Target, exosporium protein C from Bacillales (possibly a single domain of it): MARFTTGPIFNPAVAGVRNTQTLTVLIDNQNASQSSSVLIEGYFLNGTRTLYVQELVQLAPNQVVRRNYFAAFEGYEFVFNTSGPAADNIEISAWGKNAAGELVTAHRVVAEELVEDELLSL

Starting binder, a nanobody: DVQLVESGGGLVQPGGSLRLSCAASGRISDDYQMGWFRQAPGKEREFIGAIRLGSGYTYYALSEKGRFTISRDNSKNTLYLQMNSLRPEDTAVYYCAAERLSGDSDSPDFDYWGQGTLVTVSS

Predicted complex (target, then binder):
């Protein structure tokens, strides 16, 4: 079991509009024969850290899964807990989208940017 | 296209309950997410929560745990918001919204909206 985080993502309103409206999580099981799962934990950040997403996602071999979550908060943080026999072959990225469905480049978090939380690996 | 019509709003006393409905028509399917929002006069629109139609996964942003519950009927054409223990600060226009989750990446999020239904909580 491994735990990865985007860390806190700042999403301020500019002229009353937040750049990221929806967060798209893309999960790719690159193992050709084994399944694994990812627990997605989403927090909104507004002076406090509040859990609002907790979804367990199953990934069959070679499966790619996409999950969209409302994210128009002042801040957010997403945490991914991988488990099962293909866990080392799961790649995850998170992508902000604006109201027009365009990607918000500043809020992209690709696999190399996800921080592994060693405290949970105990 | 998807069309959404909210109903079930009205006047309710504090502590009361109300069930809102959102009738969905057009091409709505398992690859959609539906959500509830509210907007009180002079305030920004608040996200209440959403349900993914394919899996039934539900998530909520309101801090009032357990007072509001999102559900749907098995046909996936009607979304419900059950509101319990209502307070005067819950007075708002309640909106149903939908977005398609699959297909091309250029779809806008929550791009289908109903006209809203007014909920008034007062003595």
């Amino acid at each position: 079991m491994a735990r990865f985080t985007t860390g806190p993502i700042f999403n301020p309103a500019v002229a009353g509009v937040r750049n990221t409206q929806t967060l798209t999580v893309l999960i790719d099981n690159q193992n050709a024969s084994q399944s694994s799962s990812v627990l997605i934990e989403g927090y909104f950040l507004n002076g406090t850290r509040t859990l609002y997403v907790q979804e367990l996602v199953q990934l069959a071999p070679n499966q790619v899964v996409r999950r969209n979550y409302f994210a128009a908060f002042e801040g957010y943080e997403f945490v991914f807990n991988t488990s099962g026999p293909a866990a080392d072959n799961i790649e995850i990225s998170a992508w902000g989208k604006n109201a027009a469905g365009e990607l918000v480049t500043a809020h992209r978090v690709v696999a190399e940017e996800l921080v592994e939380d060693e405290l949970l690996s105990l | 296209d998807v069309q959404l019509v909210e109903s079930g709003g009205g006047l309710v006393q504090p502590g009361g309950s109300l069930r809102l409905s959102c009738a969905a028509s057009g091409r709505i399917s398992d690859d959609y997410q539906m959500g509830w929002f509210r907007q009180a006069p002079g305030k920004e629109r608040e996200f209440i929560g959403a349900i993914r139609l394919g899996s039934g996964y539900t998530y909520y942003a309101l801090s009032e745990k357990g007072r509001f519950t999102i559900s749907r009927d098995n046909s996936k054409n009607t979304l419900y918001l059950q509101m319990n223990s209502l307070r005067p600060e819950d007075t708002a226009v309640y909106y149903c919204a939908a977005e398609r989750l699959s297909g091309d990446s250029d779809s806008p999020d929550f791009d289908y909206w109903g006209q809203g239904t007014l909920v008034t909580v007062s003595s």

The site lies mainly on the target's strands. In the starting complex, nanobody framework residues Phe37 and Phe47 rest against target Phe70, and Ala61 meets target Phe73. From CDR2, Arg52, Tyr57 and Tyr59 engage the target stretches Tyr52 to Glu55 and Arg67 to Phe70. CDR3 reaches target Thr22, Arg66, Asn68 and Phe70, and lies beside the target loop from Asn98 to Gly101.

All structures and binding outcomes here are computational predictions, and none has been measured. Residues are numbered sequentially along each chain, not by an antibody scheme.

## Variant 1: position 57

With valine in place of Tyr57, the nanobody is predicted to bind far more weakly than the starting design, which remains the current lead. The CDR2 tyrosine lies against target Gln54 and Glu55 and hydrogen-bonds to the Gln54 backbone. The variant cannot be placed reliably on the target, perhaps because valine has neither the ring's reach nor its hydroxyl.

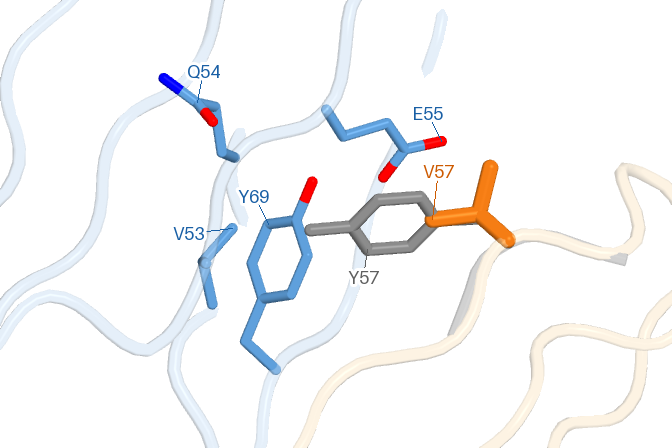
Valine (orange) in place of Tyr57 (gray), overlaid on the earlier pose, with target Val53, Gln54, Glu55 and Tyr69 in blue. These views use one predicted model apiece and draw its polar contacts as dashes; some don't hold up in repeat predictions, and the text doesn't count them.

## Variant 2: position 52

Leucine in place of Arg52 leaves predicted affinity about the same and is not carried forward. The arginine forms a salt bridge with target Glu55 and a hydrogen bond to the Asn68 backbone, but also sits near the like charge of target Arg67. With leucine, the nanobody adopts a different pose, in which the new side chain meets target Phe44, Tyr52 and Phe73. These hydrophobic contacts may offset the lost polar ones, but they do not show that leucine suits the original pose.

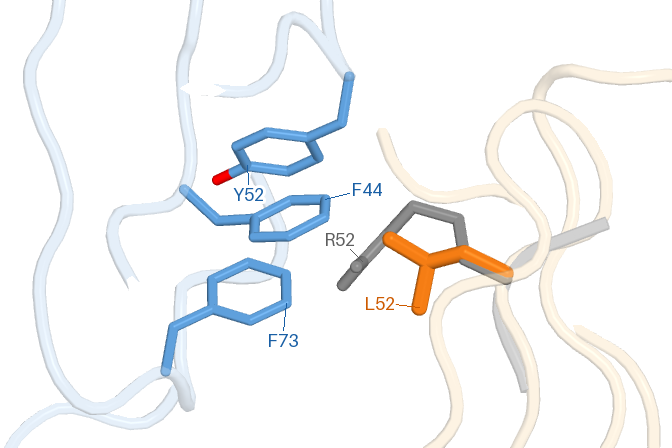
Leucine in place of Arg52, with the earlier binder overlaid on the new pose beside target Phe44, Tyr52 and Phe73.

## Variant 3: positions 52 and 103

Serine in place of Arg52, together with alanine in place of Gly103, gives a far poorer predicted binder. In the current lead, Arg52 pairs with target Glu55, and the backbone of CDR3 Gly103 hydrogen-bonds to target Arg66. Serine cannot form that salt bridge, and alanine may restrict the loop. With no trustworthy pose and neither mutation tested alone, the cause stays open.

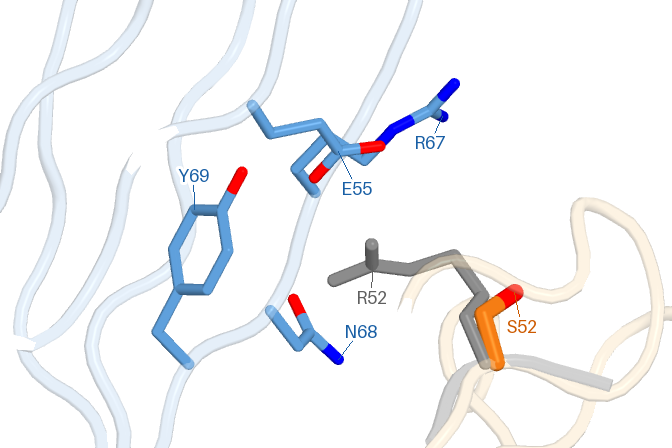
Serine in place of Arg52, overlaid on the earlier pose near target Glu55, Arg67, Asn68 and Tyr69.

## Variant 4: position 57

Predicted affinity is far lower with lysine in place of Tyr57. A positive charge might seem a natural partner for target Glu55, yet no convincing complex emerges. A flexible chain is probably a poor substitute for the flat ring lying across target Gln54 and Glu55.

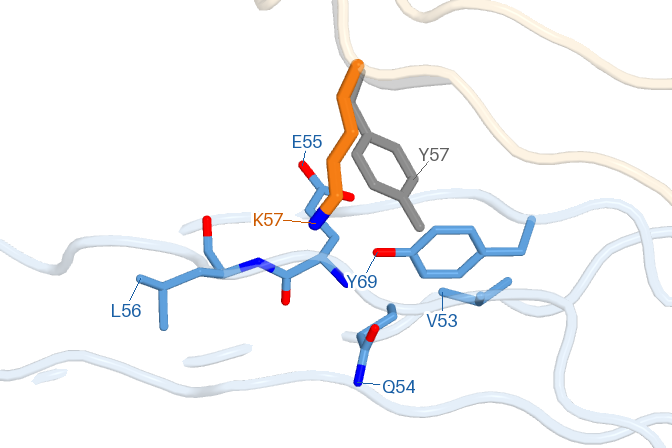
Lysine in place of Tyr57, overlaid on the earlier pose alongside target Val53 to Leu56 and Tyr69.

## Variant 5: positions 106 and 108

Glutamine in place of Asp106 and serine in place of Pro108 make a better predicted binder, which becomes the current lead. CDR3 position 106 only grazes target Ala100 and Gly101, before and after. Pro108 also merely skims that loop, whereas Ser108 rests against target Lys97, hydrogen-bonds to the Asn98 backbone and uses its own backbone to bond with target Thr22. Next door, binder Asp109 loses its hydrogen bond to Thr22 and gains contact with target Ala99.

Replacing proline frees a backbone NH and relaxes the local geometry, which could explain the new bonds. The contacts thus point to position 108, although the two mutations are not tested separately.

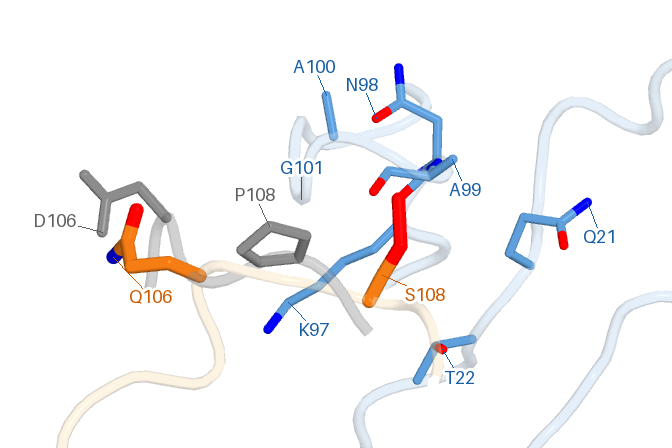
Serine in place of Pro108 and glutamine in place of Asp106, with target Gln21, Thr22 and Lys97 to Gly101.

## Variant 6: positions 57 and 103

Combining histidine in place of Tyr57 with arginine in place of Gly103 is predicted to be very harmful, so the current lead stands. Histidine is aromatic but may be too short to keep tyrosine's bond to the target Gln54 backbone. Gly103 now only brushes target Arg66, where an arginine would bring bulk and a like charge. The variant's pose is uncertain, and either mutation could be responsible.

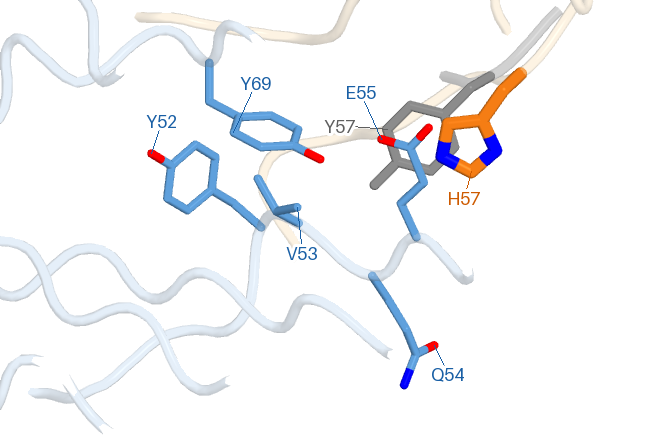
Histidine in place of Tyr57, with target Tyr52 to Glu55 and Tyr69.

## Variant 7: position 57

Asparagine in place of Tyr57 yields a far poorer predicted binder, with no dependable pose. Asparagine can form hydrogen bonds, but it probably cannot reach the target Gln54 backbone while also covering Gln54 and Glu55 as tyrosine does. Polarity alone appears insufficient here.

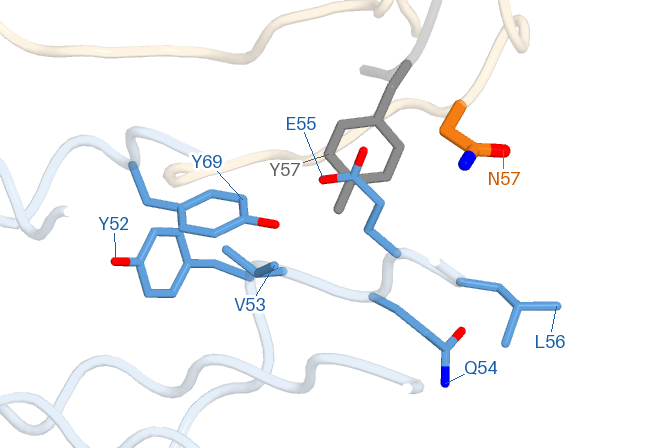
Asparagine in place of Tyr57, with target Tyr52 to Leu56 and Tyr69.

## Variant 8: positions 59 and 104

With leucine in place of Tyr59 and glutamate in place of Asp104, the nanobody is predicted to bind far worse. Tyr59 nestles against target Tyr52, Val53 and Tyr69 and hydrogen-bonds to the Phe70 backbone, while CDR3 Asp104 has no consistent target partner. No reliable complex is found for the variant. Losing the tyrosine's ring and hydroxyl is the likelier cause, but an effect of the glutamate cannot be excluded.

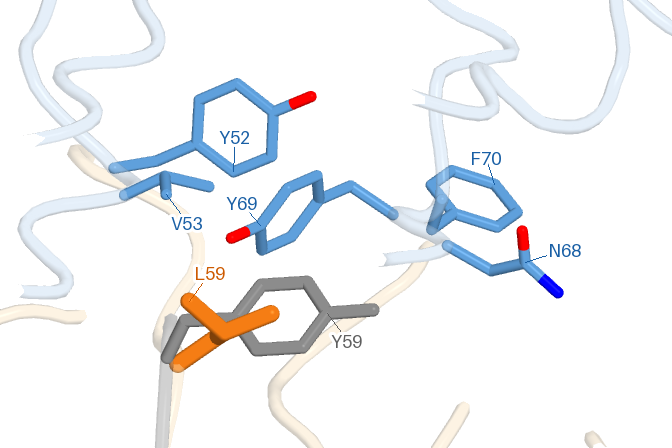
Leucine in place of Tyr59, overlaid on the earlier pose among target Tyr52, Val53 and Asn68 to Phe70.

## Variant 9: position 33

Arginine in place of Gln33 sharply lowers predicted affinity. This CDR1 glutamine makes only a glancing contact with target Asn68, and the variant has no well-defined pose. So light a contact does not explain the loss, though a longer, charged side chain may be hard to accommodate.

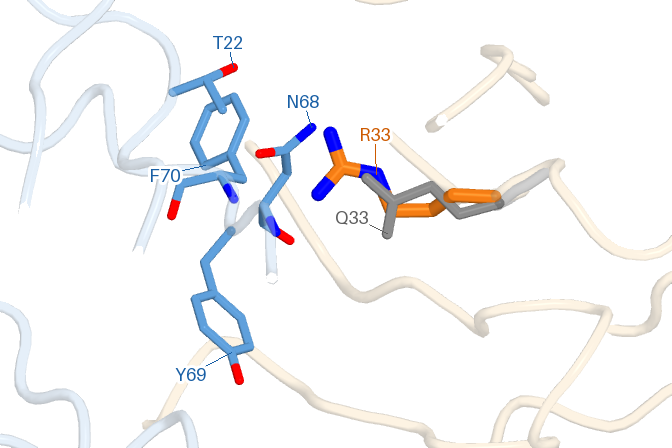
Arginine in place of Gln33, overlaid on the earlier pose near target Thr22 and Asn68 to Phe70.

## Variant 10: position 105

Isoleucine in place of Ser105 is predicted to be strongly harmful. The serine makes no lasting contact with the target, and the variant cannot be positioned with confidence, so the contacts offer no explanation. One possibility is that a bulky, branched side chain reshapes CDR3.

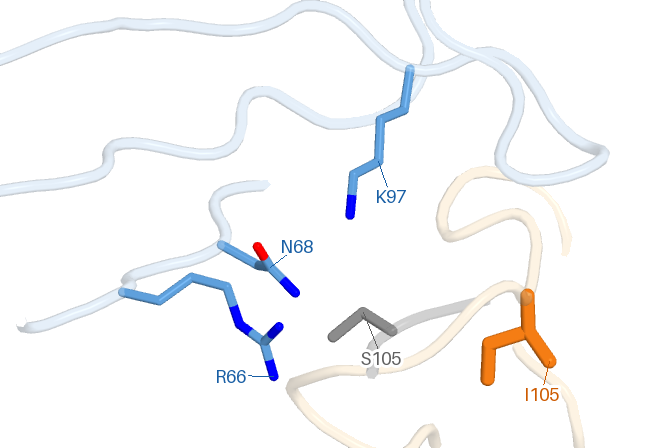
Isoleucine in place of Ser105, overlaid on the earlier pose with target Arg66, Asn68 and Lys97.

## Variant 11: position 108

With glycine in place of Ser108, the nanobody is predicted to bind more tightly and becomes the current lead, retaining Gln106. Serine's contact with target Lys97 disappears, but the glycine keeps a hydrogen bond to target Thr22 and bonds backbone to backbone with both Thr22 and Asn98.

The progression from proline through serine to glycine suggests that the main chain matters most here. Without a side chain, the loop can probably approach closely and adopt the angles these bonds require.

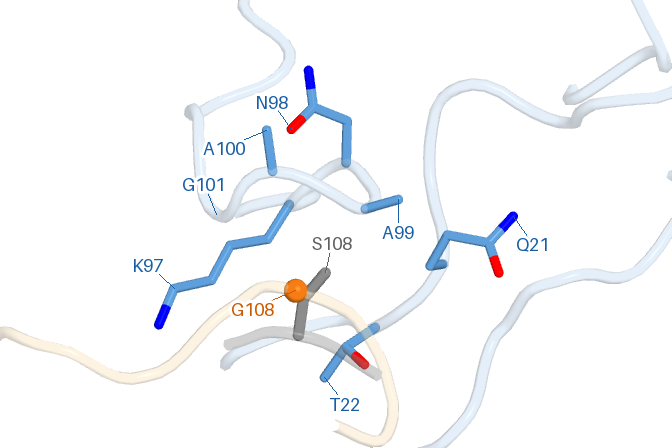
Glycine in place of Ser108, with target Gln21, Thr22 and Lys97 to Gly101.

## Variant 12: positions 107 and 110

Glycine in place of Ser107 and tryptophan in place of Phe110 give far lower predicted affinity, and neither is kept. Position 107 shifts from skimming the target's Asn98 to Gly101 loop to brushing Asn68, and binder Asp109 loses contact with target Ala99. Like Phe110 in the current lead, the tryptophan touches target Phe70 only lightly. CDR3 seems to rearrange with no gain from the larger ring, but either mutation could drive this.

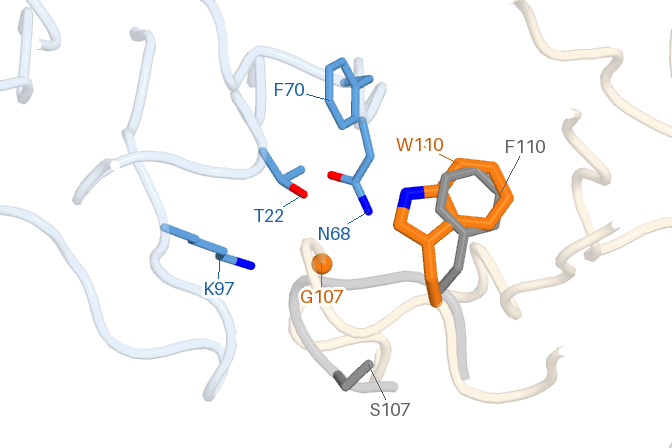
Glycine in place of Ser107 and tryptophan in place of Phe110, with the earlier binder overlaid on the new pose near target Thr22, Asn68, Phe70 and Lys97.

## Variant 13: position 57

Asparagine in place of Tyr57, now alongside Gly108, again makes a far poorer predicted binder with an unresolved pose. The backbone bonds gained in CDR3 apparently cannot make up for tyrosine's hold on target Gln54 and Glu55.

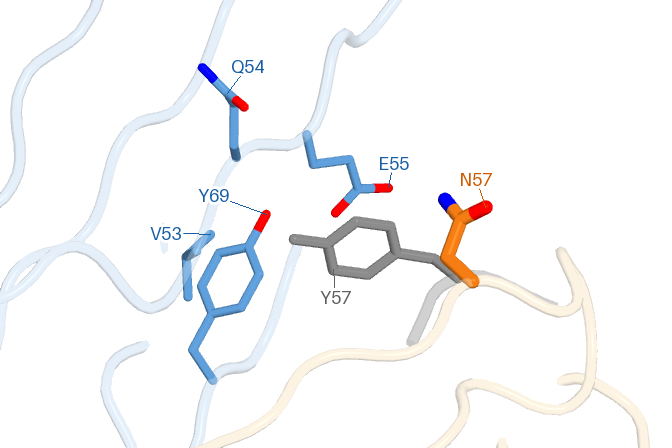
Asparagine in place of Tyr57, overlaid on the earlier pose with target Val53, Gln54, Glu55 and Tyr69.

## Variant 14: position 57

With lysine in place of Tyr57, the Gly108 design is also predicted to bind far more weakly. As in variant 4, no credible pose results, reinforcing the inference that a charge near target Glu55 cannot replace the ring's packing and its bond to Gln54.

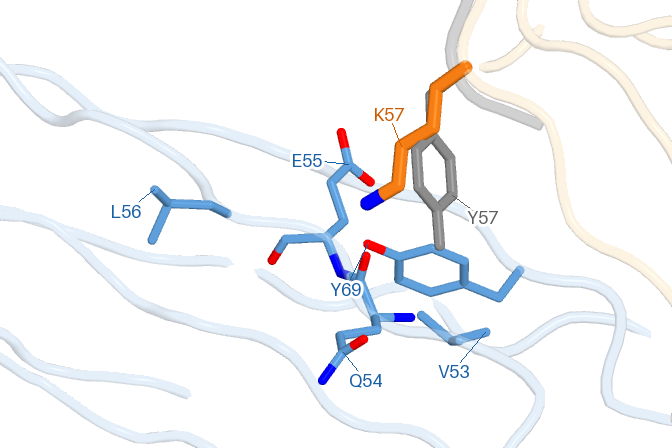
Lysine in place of Tyr57, overlaid on the earlier pose with target Val53 to Leu56 and Tyr69.

## Variant 15: position 109

Glycine in place of Asp109 gives far higher predicted affinity, and this variant becomes the current lead. The aspartate lies against target Gln21 and Ala99, having lost its hydrogen bond to Thr22 in variant 5. Glycine only brushes Gln21 and Thr22, so its own contacts do not explain the gain. Removing a carboxylate that lacks a bonding partner on the target may reduce the cost of shedding water, and the added flexibility may help the loop settle.

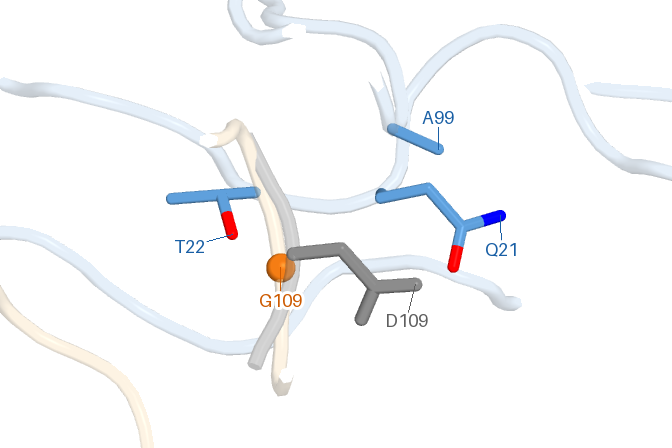
Glycine in place of Asp109, with target Gln21, Thr22 and Ala99.

## What the predictions favor

The best design overall is variant 15, predicted to bind far better than the start. It carries glutamine in place of Asp106, glycine in place of Pro108 and glycine in place of Asp109, and its interface is modelled with confidence.

Final sequence: DVQLVESGGGLVQPGGSLRLSCAASGRISDDYQMGWFRQAPGKEREFIGAIRLGSGYTYYALSEKGRFTISRDNSKNTLYLQMNSLRPEDTAVYYCAAERLSGDSQSGGFDYWGQGTLVTVSS

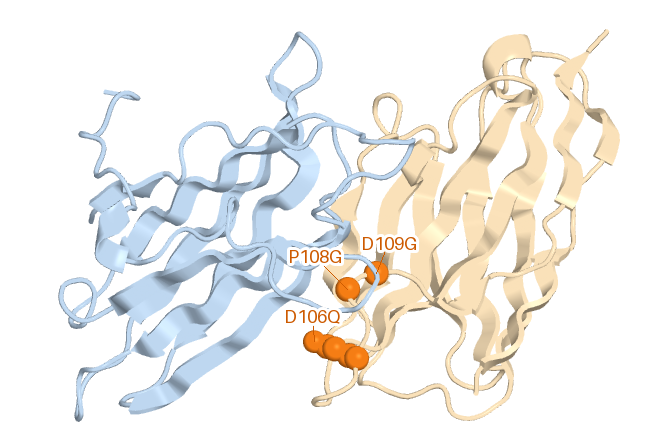
The whole final complex, with the target pale blue, the binder pale orange and the side chains that differ from the start as orange spheres.

The predictions favor tyrosines in CDR2 that both pack against the target and hydrogen-bond to its backbone. Binder Tyr57 is the clearest case, since every replacement tried is strongly disfavored. Tyr59 appears to play a similar part, although it is only changed in a pair. Binder Arg52 supplies a salt bridge to target Glu55, while leucine there does about as well in another pose.

Hydrophobic residues cover the target's aromatic surface: binder Phe37, Phe47 and Phe110 meet target Phe70, and binder Ala61 meets target Phe44 and Phe73. None is varied alone, so their value is inferred from contacts.

In CDR3, the predictions favor glycine at positions 108 and 109. In the final model, Gly108 bonds to the backbones of target Thr22 and Ala99. Binder Glu99 also hydrogen-bonds to Thr22, while binder Leu101 rests on target Asn68 and bonds to Arg66 through its own backbone.

The predictions argue against aspartate at 109, arginine at 33, isoleucine at 105, and glycine at 107 combined with tryptophan at 110. Both variants that replace Gly103 also fare badly, though each carries another mutation. The favored binder keeps its aromatic contacts and offers a flexible stretch of backbone to target Thr22 and the neighboring loop.